Antibody recognition of a charged helical site on an IDEAL domain

A surface that mixes hydrocarbon with charge poses a double problem: a binder must cover the nonpolar side chains while compensating any polar groups that it takes out of water. The site on this target, an IDEAL domain-containing protein from Bacillaceae, was of that kind, with leucine, isoleucine and phenylalanine lying among acidic and basic residues. The binder was an antibody Fv. All structures and binding effects described here were computed, and experiments would be needed to confirm them.

Target sequence: MNKDLLKLPEPSIEEQLSMLAEQVLNESLISYKKEKLKKEIDKSLQERNKEEFLRLSSELNNIS

Starting Fv: VH: EVKLVESGGGLVKPGGSLKLSCAASGFTFLFAKMSWVRQTADKRLEWVASILTASTIHYSGSVKGRFTISRDIARNILYLQMSSLRSEDTAMYYCARIDIFDISEIHWGQGTLVTVSS VL: DVVVTQTPLSLPVSLGDQASISCRSSEVIVHINGNTYLEWYLQKPGQSPKLLIYKVSNRFPGVPDRFSGSGSGTDFTLKISRVEAEDLGVYYCFDNTGLPLKFGGGTKLEIK

The two are predicted to dock like this:
């Protein structure tokens, strides 16, 4: 039985905190992108630019 | 098909408060320019407030500082919180989606009546 | 603020008459894209207003060609070449070009 091949390292507290910090940063970046897109959508509405509105709305829909 | 259903109207005394709701369906609510428009008994139409995608908000001068437009995107509900109500606020209040591209057009709900009276 | 003034407030007619309704803005109505989003609506009793004309002169689909819109700048007109009974009601012009949004005061088209 190759017990050593099944021995996986458990994440350290430092690695767990790093993974959490990366997740928070990712969520913040997505939220920033969404808010920026919403402002650009409002600008496209004010300019009555249908092509830009549709493009931006599609992009906002695609962000998870 | 666009469907807008207003509710929350009623009789209220001057100085009172009332919150209107508008249930919306048939379109992507987040991307719509949503507005409140009111019609007084003499049939005059008056724009009240609008809200856009980034929550850009505009008020008519007659209601600024007394009314608050807001929305719940997850539930597709548009709100109008009215405070410091006056007799001149008596009107039928319509929820509206205002189209601004190819055919500019107002899509109206059925309205909800607000009566401000002693 | 932009003021939109509509005249007359009451327009009594006989069936078959020509009717003309004026809408005047205190400022030139033009969007930065060059278009003017001046609209005309008809409201019949118990109904919400219905679009007749958009962008000054374009008839909404299904609107009879006896309705025509015209104008530019600050002065706009809706004409009905032959009034029919189904045309009676209150007409509104609406400036949908910018903010704040402005309605005219309405014109009641009614039988003499």
């Amino acid at each position: 039985m190759n017990k050593d091949l099944l021995k996986l390292p458990e994440p350290s507290i430092e690695e767990q905190l790093s993974m959490l910090a990366e997740q928070v940063l990712n969520e913040s970046l997505i939220s920033y992108k969404k808010e920026k897109l919403k402002k650009e959508i409002d600008k496209s509405l004010q300019e009555r630019n249908k092509e830009e509105f549709l493009r931006l709305s599609s992009e906002l829909n695609n962000i998870s | 098909e666009v469907k807008l259903v207003e509710s929350g109207g009623g009789l209220v005394k001057p100085g009172g408060s009332l919150k209107l709701s508008c249930a919306a369906s048939g379109f992507t609510f987040l991307f719509a320019k949503m507005s409140w428009v009111r019609q007084t008994a003499d049939k005059r139409l008056e724009w009240v407030a609008s809200i856009l995608t980034a929550s850009t908000i505009h008020y008519s001068g007659s209601v600024k500082g007394r009314f608050t437009i807001s929305r719940d995107i997850a539930r597709n509900i548009l709100y109008l919180q009215m405070s410091s109500l006056r007799s001149e606020d008596t009107a039928m209040y319509y929820c509206a989606r205002i189209d601004i591209f190819d055919i500019s057009e107002i899509h109206w709900g059925q309205g909800t009546l607000v009566t401000v009276s002693s | 603020d932009v003021v939109v003034t509509q005249t007359p407030l009451s327009l009594p007619v006989s069936l078959g008459d020509q009717a003309s309704i004026s809408c005047r803005s205190s400022e030139v109505i033009v969007h930065i894209n060059g278009n003017t989003y001046l609209e005309w609506y008809l409201q019949k009793p118990g109904q919400s207003p219905k679009l007749l004309i958009y962008k000054v002169s374009n008839r909404f689909p299904g609107v009879p060609d006896r309705f025509s819109g015209s104008g530019s700048g600050t002065d706009f007109t809706l004409k009905i070449s032959r009034v029919e009974a189904e045309d009676l009601g209150v007409y509104y012009c609406f400036d949908n070009t910018g903010l704040p949004l402005k309605f005219g005061g309405g014109t009641k088209l009614e039988i003499k």

Numbering is sequential along each chain and follows no antibody scheme. Binder residues are marked VH or VL.

At the start, CDR-H2 lay against the target helix bearing Lys38, Ile41 and Asp42, and VH Phe31 of CDR-H1 covered a patch around target Phe53. CDR-H3 reached target residues from Leu45 to Phe53, including the loop residue Arg48, which VL also contacted. A script made each step's changes on the best design so far, called the template.

1. With VH T53A/A54Q, the design ranked higher than the starting Fv. In CDR-H2, Thr53 had rested against target Lys38 and Ile41. The longer VH Gln54 took over those contacts, while VH Ala53 met target Phe53. Both positions kept their backbone hydrogen bonds to target Asp42, and VH Thr56 added another, although VH Phe31 lost contact with target Ile41, Leu60 and Asn61. A small residue followed by a long one may have seated the loop better, but their contributions were not separated. Both changes entered the template.

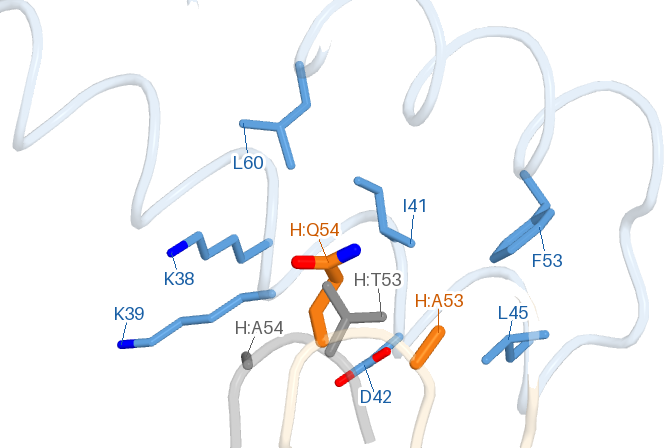
VH T53A/A54Q, with old side chains in gray, new ones in orange and target residues, including Lys38, Ile41, Asp42 and Phe53, in blue. Here and below, any dashes link polar atoms that lie close in one sampled model; the description keeps to bonds found in a majority of the models.

2. Pairing VH L30F with VL N96V left predicted binding about the same. VH residue 30 stayed peripheral, grazing target Leu60 instead of Phe53. In CDR-L3, valine preserved the backbone hydrogen bond to target Arg48, suggesting that this bond did not require asparagine. New contacts elsewhere, including hydrogen bonds from VH Ser104 and VL Thr97 to that arginine, brought no net advantage, and the template was retained.

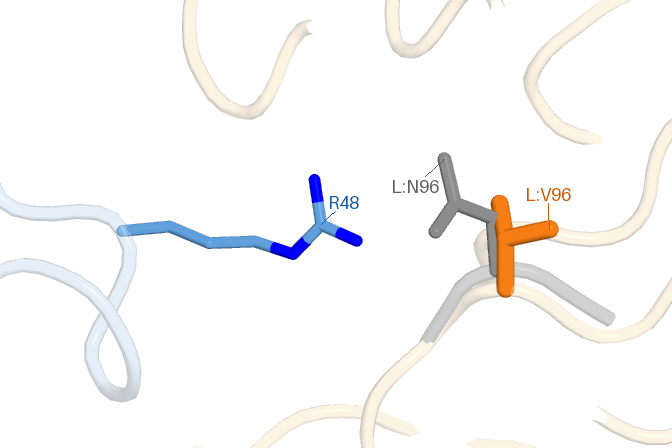
VL N96V beside target Arg48.

3. The predicted effect of VH I100W with VL T97D was negative. In CDR-H3, Ile100 had lain against target Leu45 and Arg48 and made a backbone hydrogen bond to the latter. Tryptophan kept only the leucine contact, while VL residue 97 remained at the fringe of the arginine. The bulky indole may have fitted poorly, though the new aspartate could also have contributed. Neither change was kept.

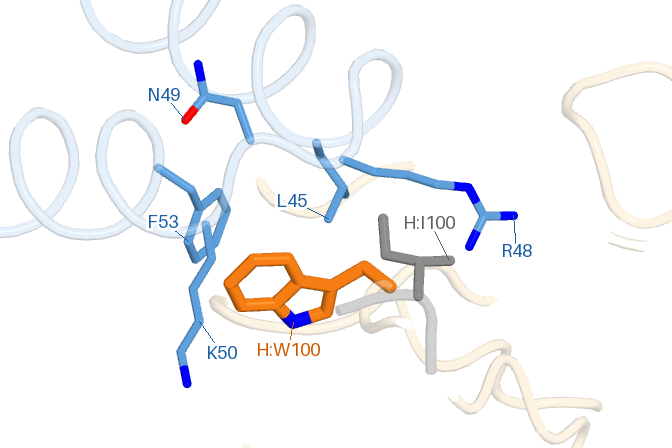
VH I100W among target Leu45, Arg48, Lys50 and Phe53.

4. VH A53L was predicted to bind far worse. Alanine had combined contact with target Phe53 and a backbone hydrogen bond to target Asp42, whereas the leucine variant could not be placed reliably. With the backbone so close to the helix, there was probably room for alanine or the original threonine but little more. Alanine stayed.

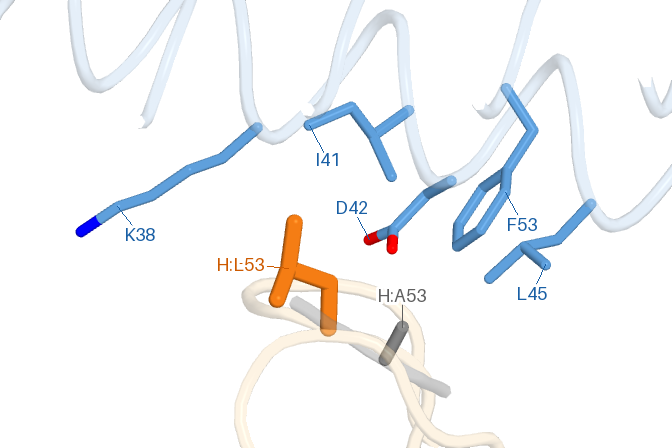
VH A53L with target Ile41, Asp42, Leu45 and Phe53.

5. A variant carrying VH I100Y and VL T97S underperformed the template in silico. Unlike tryptophan, tyrosine preserved the contacts with target Leu45 and Arg48, including the backbone hydrogen bond. Serine, like threonine before it, only brushed the arginine. The contacts therefore did not explain the decline, and the pair was dropped.

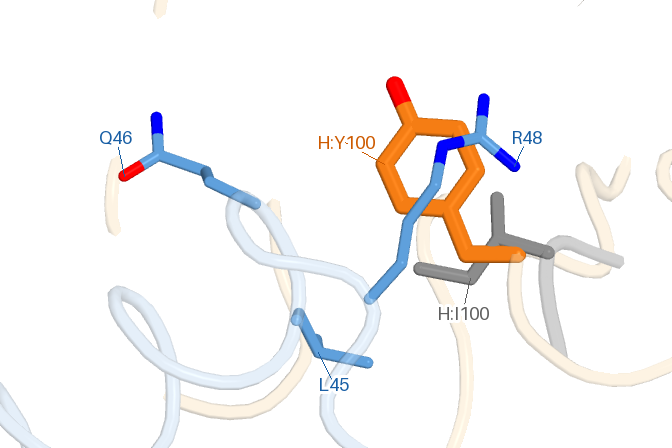
VH I100Y near target Leu45, Gln46 and Arg48.

6. After VH Q54N, predicted binding was much weaker. Glutamine had stretched along target Lys38, Ile41 and Asp42, but asparagine yielded no dependable model of the complex. The amide was conserved and only a methylene removed, so the cost may have come from holding a polar group too near the backbone. Reach alone seemed an incomplete explanation, because the still shorter alanine had been accommodated in the starting Fv. Glutamine was retained.

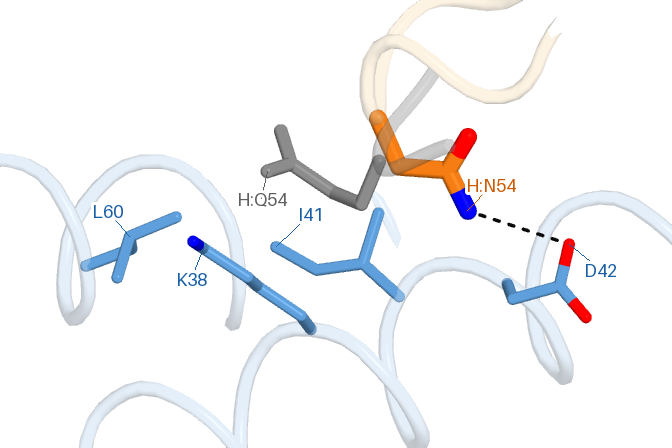
VH Q54N with target Lys38, Ile41, Asp42 and Leu60.

7. VH Q54E/I100M ranked about level with the template. Glutamate, similar in length to glutamine, still lay against target Lys38 and Ile41 and kept the backbone hydrogen bond to Asp42, though it lost its packing against that aspartate. Methionine reproduced the contacts of isoleucine. VH Leu52 gained contact with target Leu45, and VH Ser104 a hydrogen bond to target Arg48. The pair appeared tolerated but was not adopted.

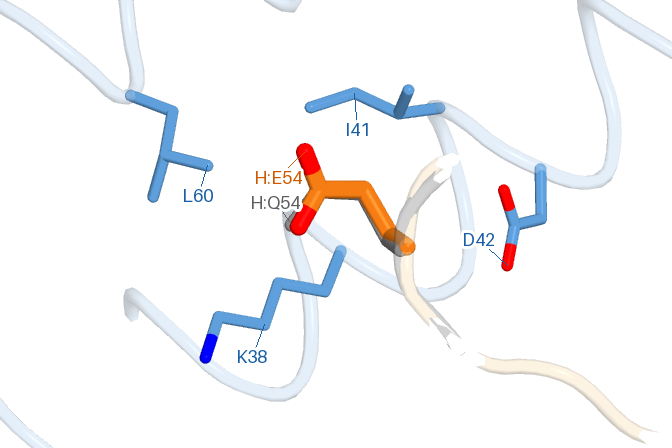
VH Q54E with target Lys38, Ile41, Asp42 and Leu60.

8. Combining VH A53M with VL N96S had a strongly negative predicted effect. In the template these positions made backbone hydrogen bonds to target Asp42 and Arg48, respectively, but the variant had no well-defined binding mode. Crowding by methionine would agree with step 4, although a cost from serine could not be excluded. Both changes were discarded.

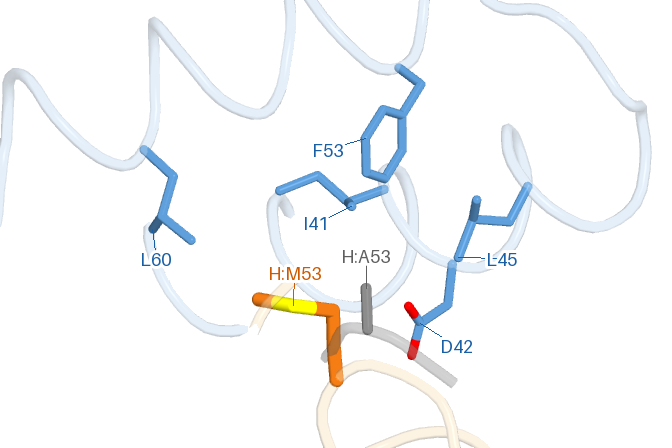
VH A53M, laid onto the template's pose, near target Ile41, Asp42, Leu45 and Phe53.

9. The VL N33K variant ranked far lower. This CDR-L1 asparagine had only skimmed target Glu47 and Arg48, yet lysine left the placement of the Fv uncertain. Repulsion from the arginine, or added length, may have outweighed any attraction to the glutamate. The template kept asparagine.

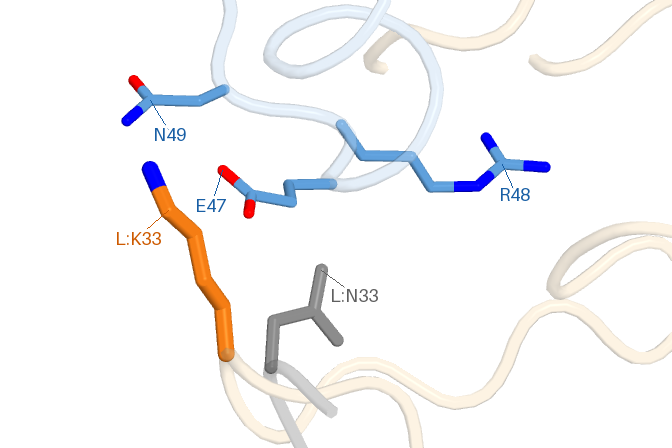
VL N33K beside target Glu47, Arg48 and Asn49.

10. For VL N33I/T97K, predicted binding was far weaker. Both original residues had bordered target Arg48, and no reliable complex emerged after their replacement. Isoleucine put branched hydrocarbon beside charged groups, while lysine brought a positive charge toward the arginine. Either could have been responsible, and neither was carried forward.

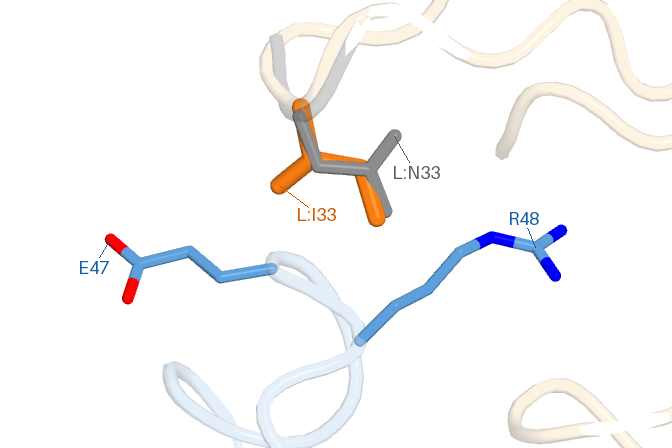
VL N33I beside target Glu47 and Arg48.

11. VH Q54D together with VL N33V underperformed by a wide margin in silico. Glutamine had covered the helix around target Ile41 and asparagine had bordered target Glu47, but the variant's contacts could not be assigned with confidence. The short, polar aspartate recalled step 6 and the branched valine step 10, so both were plausible liabilities. The template stood.

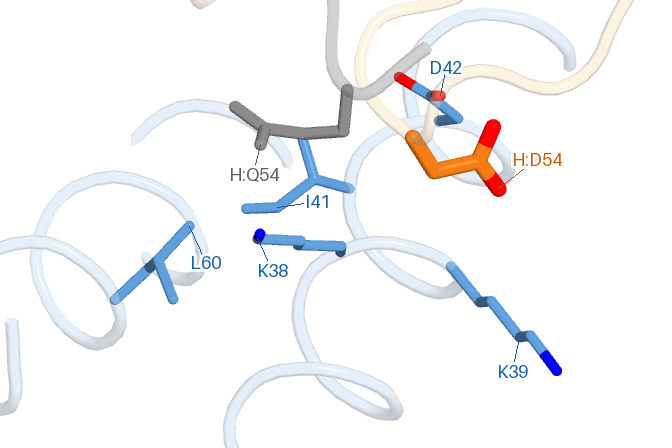
VH Q54D, laid onto the template's pose, near target Lys38, Ile41 and Asp42.

12. With VH L52R/I100Y, the Fv was predicted to bind much worse. VH Leu52 had rested on target Asp42 and Gln46, and VH Ile100 on target Leu45 and Arg48, while the variant gave no trustworthy arrangement. Tyrosine had accompanied a smaller decline in step 5, which cast suspicion on the arginine. Despite the nearby aspartate, its long charged side chain may not have fitted. The pair was set aside.

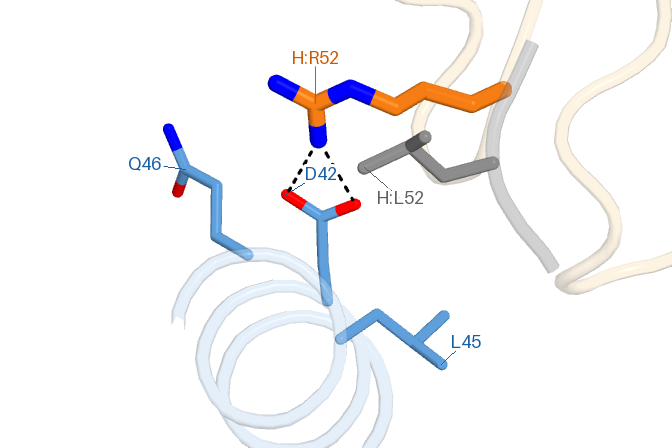
VH L52R against target Asp42, Leu45 and Gln46.

13. The single change VL Y37Q had a large negative predicted effect. This CDR-L1 tyrosine had lain against target Arg48, and with glutamine the Fv could no longer be positioned with confidence. Aromatic rings offer arginine a broad surface and can attract its charge through a cation–π interaction, support that an amide presumably could not replace. Tyrosine stayed.

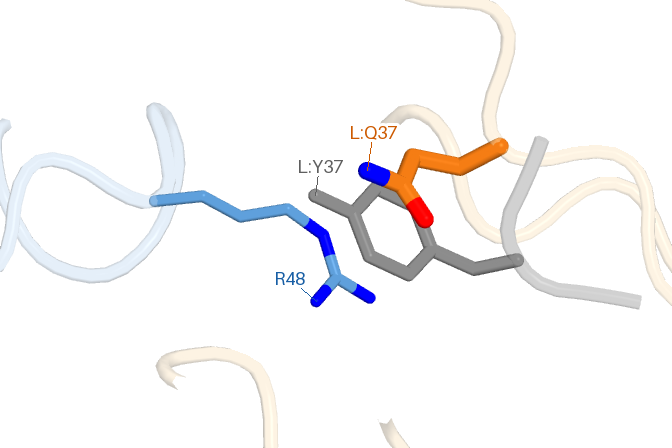
VL Y37Q beside target Arg48.

14. VH F31E outperformed the template in silico. Phenylalanine, which had lost several partners in step 1, still contacted target Phe53 and Ser57, whereas glutamate merely grazed Phe53. No new contact accounted for the gain. A charged side chain may have suited a partly exposed position or complemented the target's lysines from a distance. VH Glu31 became part of the template.

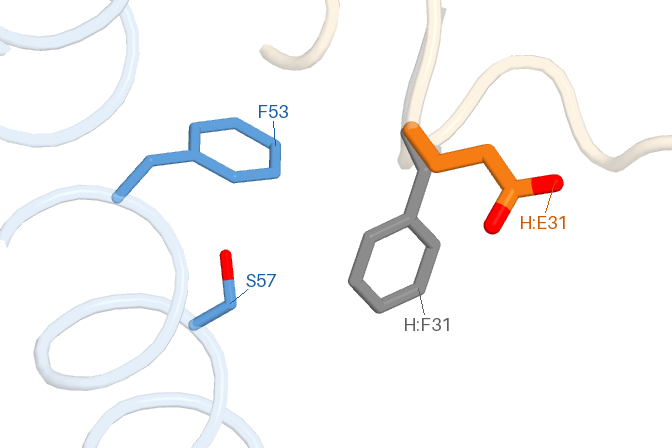
VH F31E near target Phe53 and Ser57.

15. When VH E31K was combined with VL H31E, predicted binding was weaker. VH residue 31 remained marginal to target Phe53. VL His31, however, had hydrogen-bonded to the backbone of target Gln46 and contacted Glu47 and Arg48, and glutamate made no lasting contact in its place. VL Ile32 and Asn33 picked up interactions with target Arg48, while VH Phe101 lost target Asn49. Removal of the histidine was the more visible explanation, although the VH charge reversal may also have mattered. Neither change was kept.

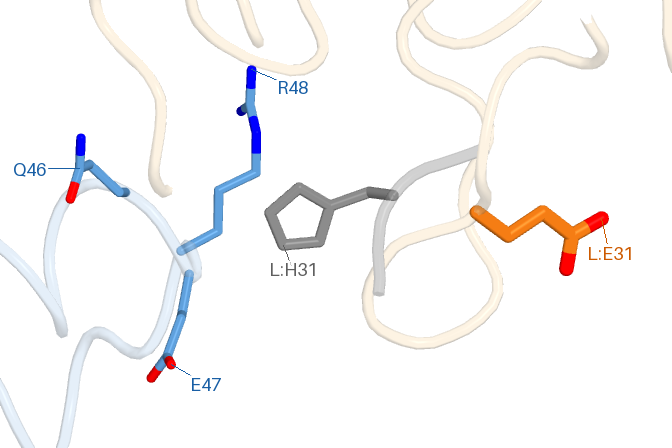
VL H31E with target Gln46, Glu47 and Arg48.

16. VH I100M with VL F60Y ranked higher. Methionine retained isoleucine's contacts with target Leu45 and Arg48, including the backbone hydrogen bond, and VL residue 60 in CDR-L2 had no persistent target contact in either form. The contacts thus left the gain unexplained. Methionine had also been part of the neutral pair in step 7, and neither change could be credited alone. Both joined the template.

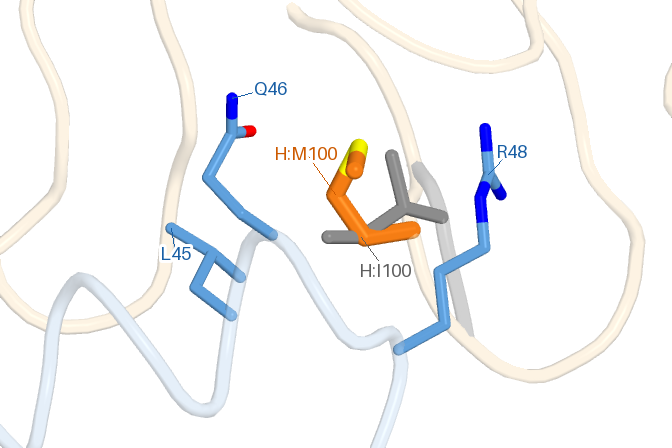
VH I100M near target Leu45, Gln46 and Arg48.

17. The combination of VH L52P and VL Y37E was predicted to bind far worse. The leucine had by then spanned target Asp42, Leu45 and Gln46, and the tyrosine had supported target Arg48. Without them, no credible complex was obtained. Loss of the ring might have sufficed, as in step 13, even with an acidic replacement, and proline may also have distorted CDR-H2. The template was unchanged.

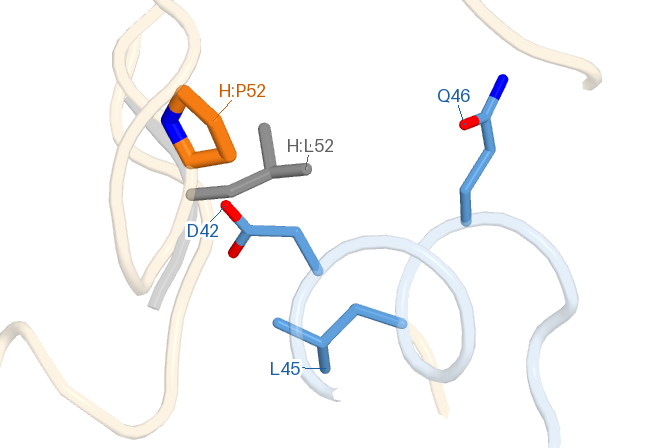
VH L52P against target Asp42, Leu45 and Gln46.

The best design was the template from step 16, carrying VH F31E/T53A/A54Q/I100M and VL F60Y. It ranked far higher than the starting Fv, and its interface was predicted with moderate confidence.

Final Fv: VH: EVKLVESGGGLVKPGGSLKLSCAASGFTFLEAKMSWVRQTADKRLEWVASILAQSTIHYSGSVKGRFTISRDIARNILYLQMSSLRSEDTAMYYCARIDMFDISEIHWGQGTLVTVSS VL: DVVVTQTPLSLPVSLGDQASISCRSSEVIVHINGNTYLEWYLQKPGQSPKLLIYKVSNRYPGVPDRFSGSGSGTDFTLKISRVEAEDLGVYYCFDNTGLPLKFGGGTKLEIK

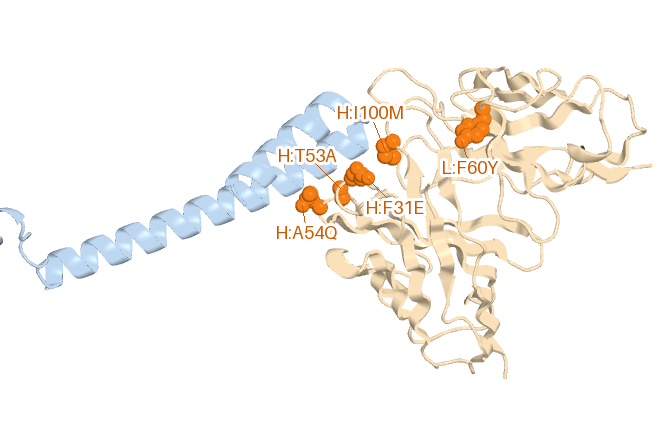
The whole final complex, with the target in pale blue, the binder in pale orange and side chains that differ from the start as orange spheres.

The predictions favored a binder organized around target Asp42 and Arg48. At the aspartate, CDR-H2 supplied hydrogen bonds from VH Ala53, Gln54 and Thr56, with aliphatic packing from VH Leu52. The preferred pattern was a small side chain at VH 53 followed by one of glutamine's length at VH 54. Around the arginine, the models favored an aromatic ring at VL 37, histidine at VL 31, the small polar asparagine at VL 33, and methionine or isoleucine at VH 100, with a backbone hydrogen bond from VL 96. VH Phe101 covered target Leu45 and Phe53, and VH Asp102 formed a salt bridge with target Lys50, although neither was varied. At the rim, glutamate was preferred to phenylalanine at VH 31.

The clearest things to avoid, each predicted from a single change, were leucine's bulk at VH 53, a shortened amide at VH 54, lysine at VL 33 and loss of the ring at VL 37. Paired changes also argued, less directly, against aromatic residues at VH 100, arginine or proline at VH 52, glutamate at VL 31 and branched hydrocarbon at VL 33.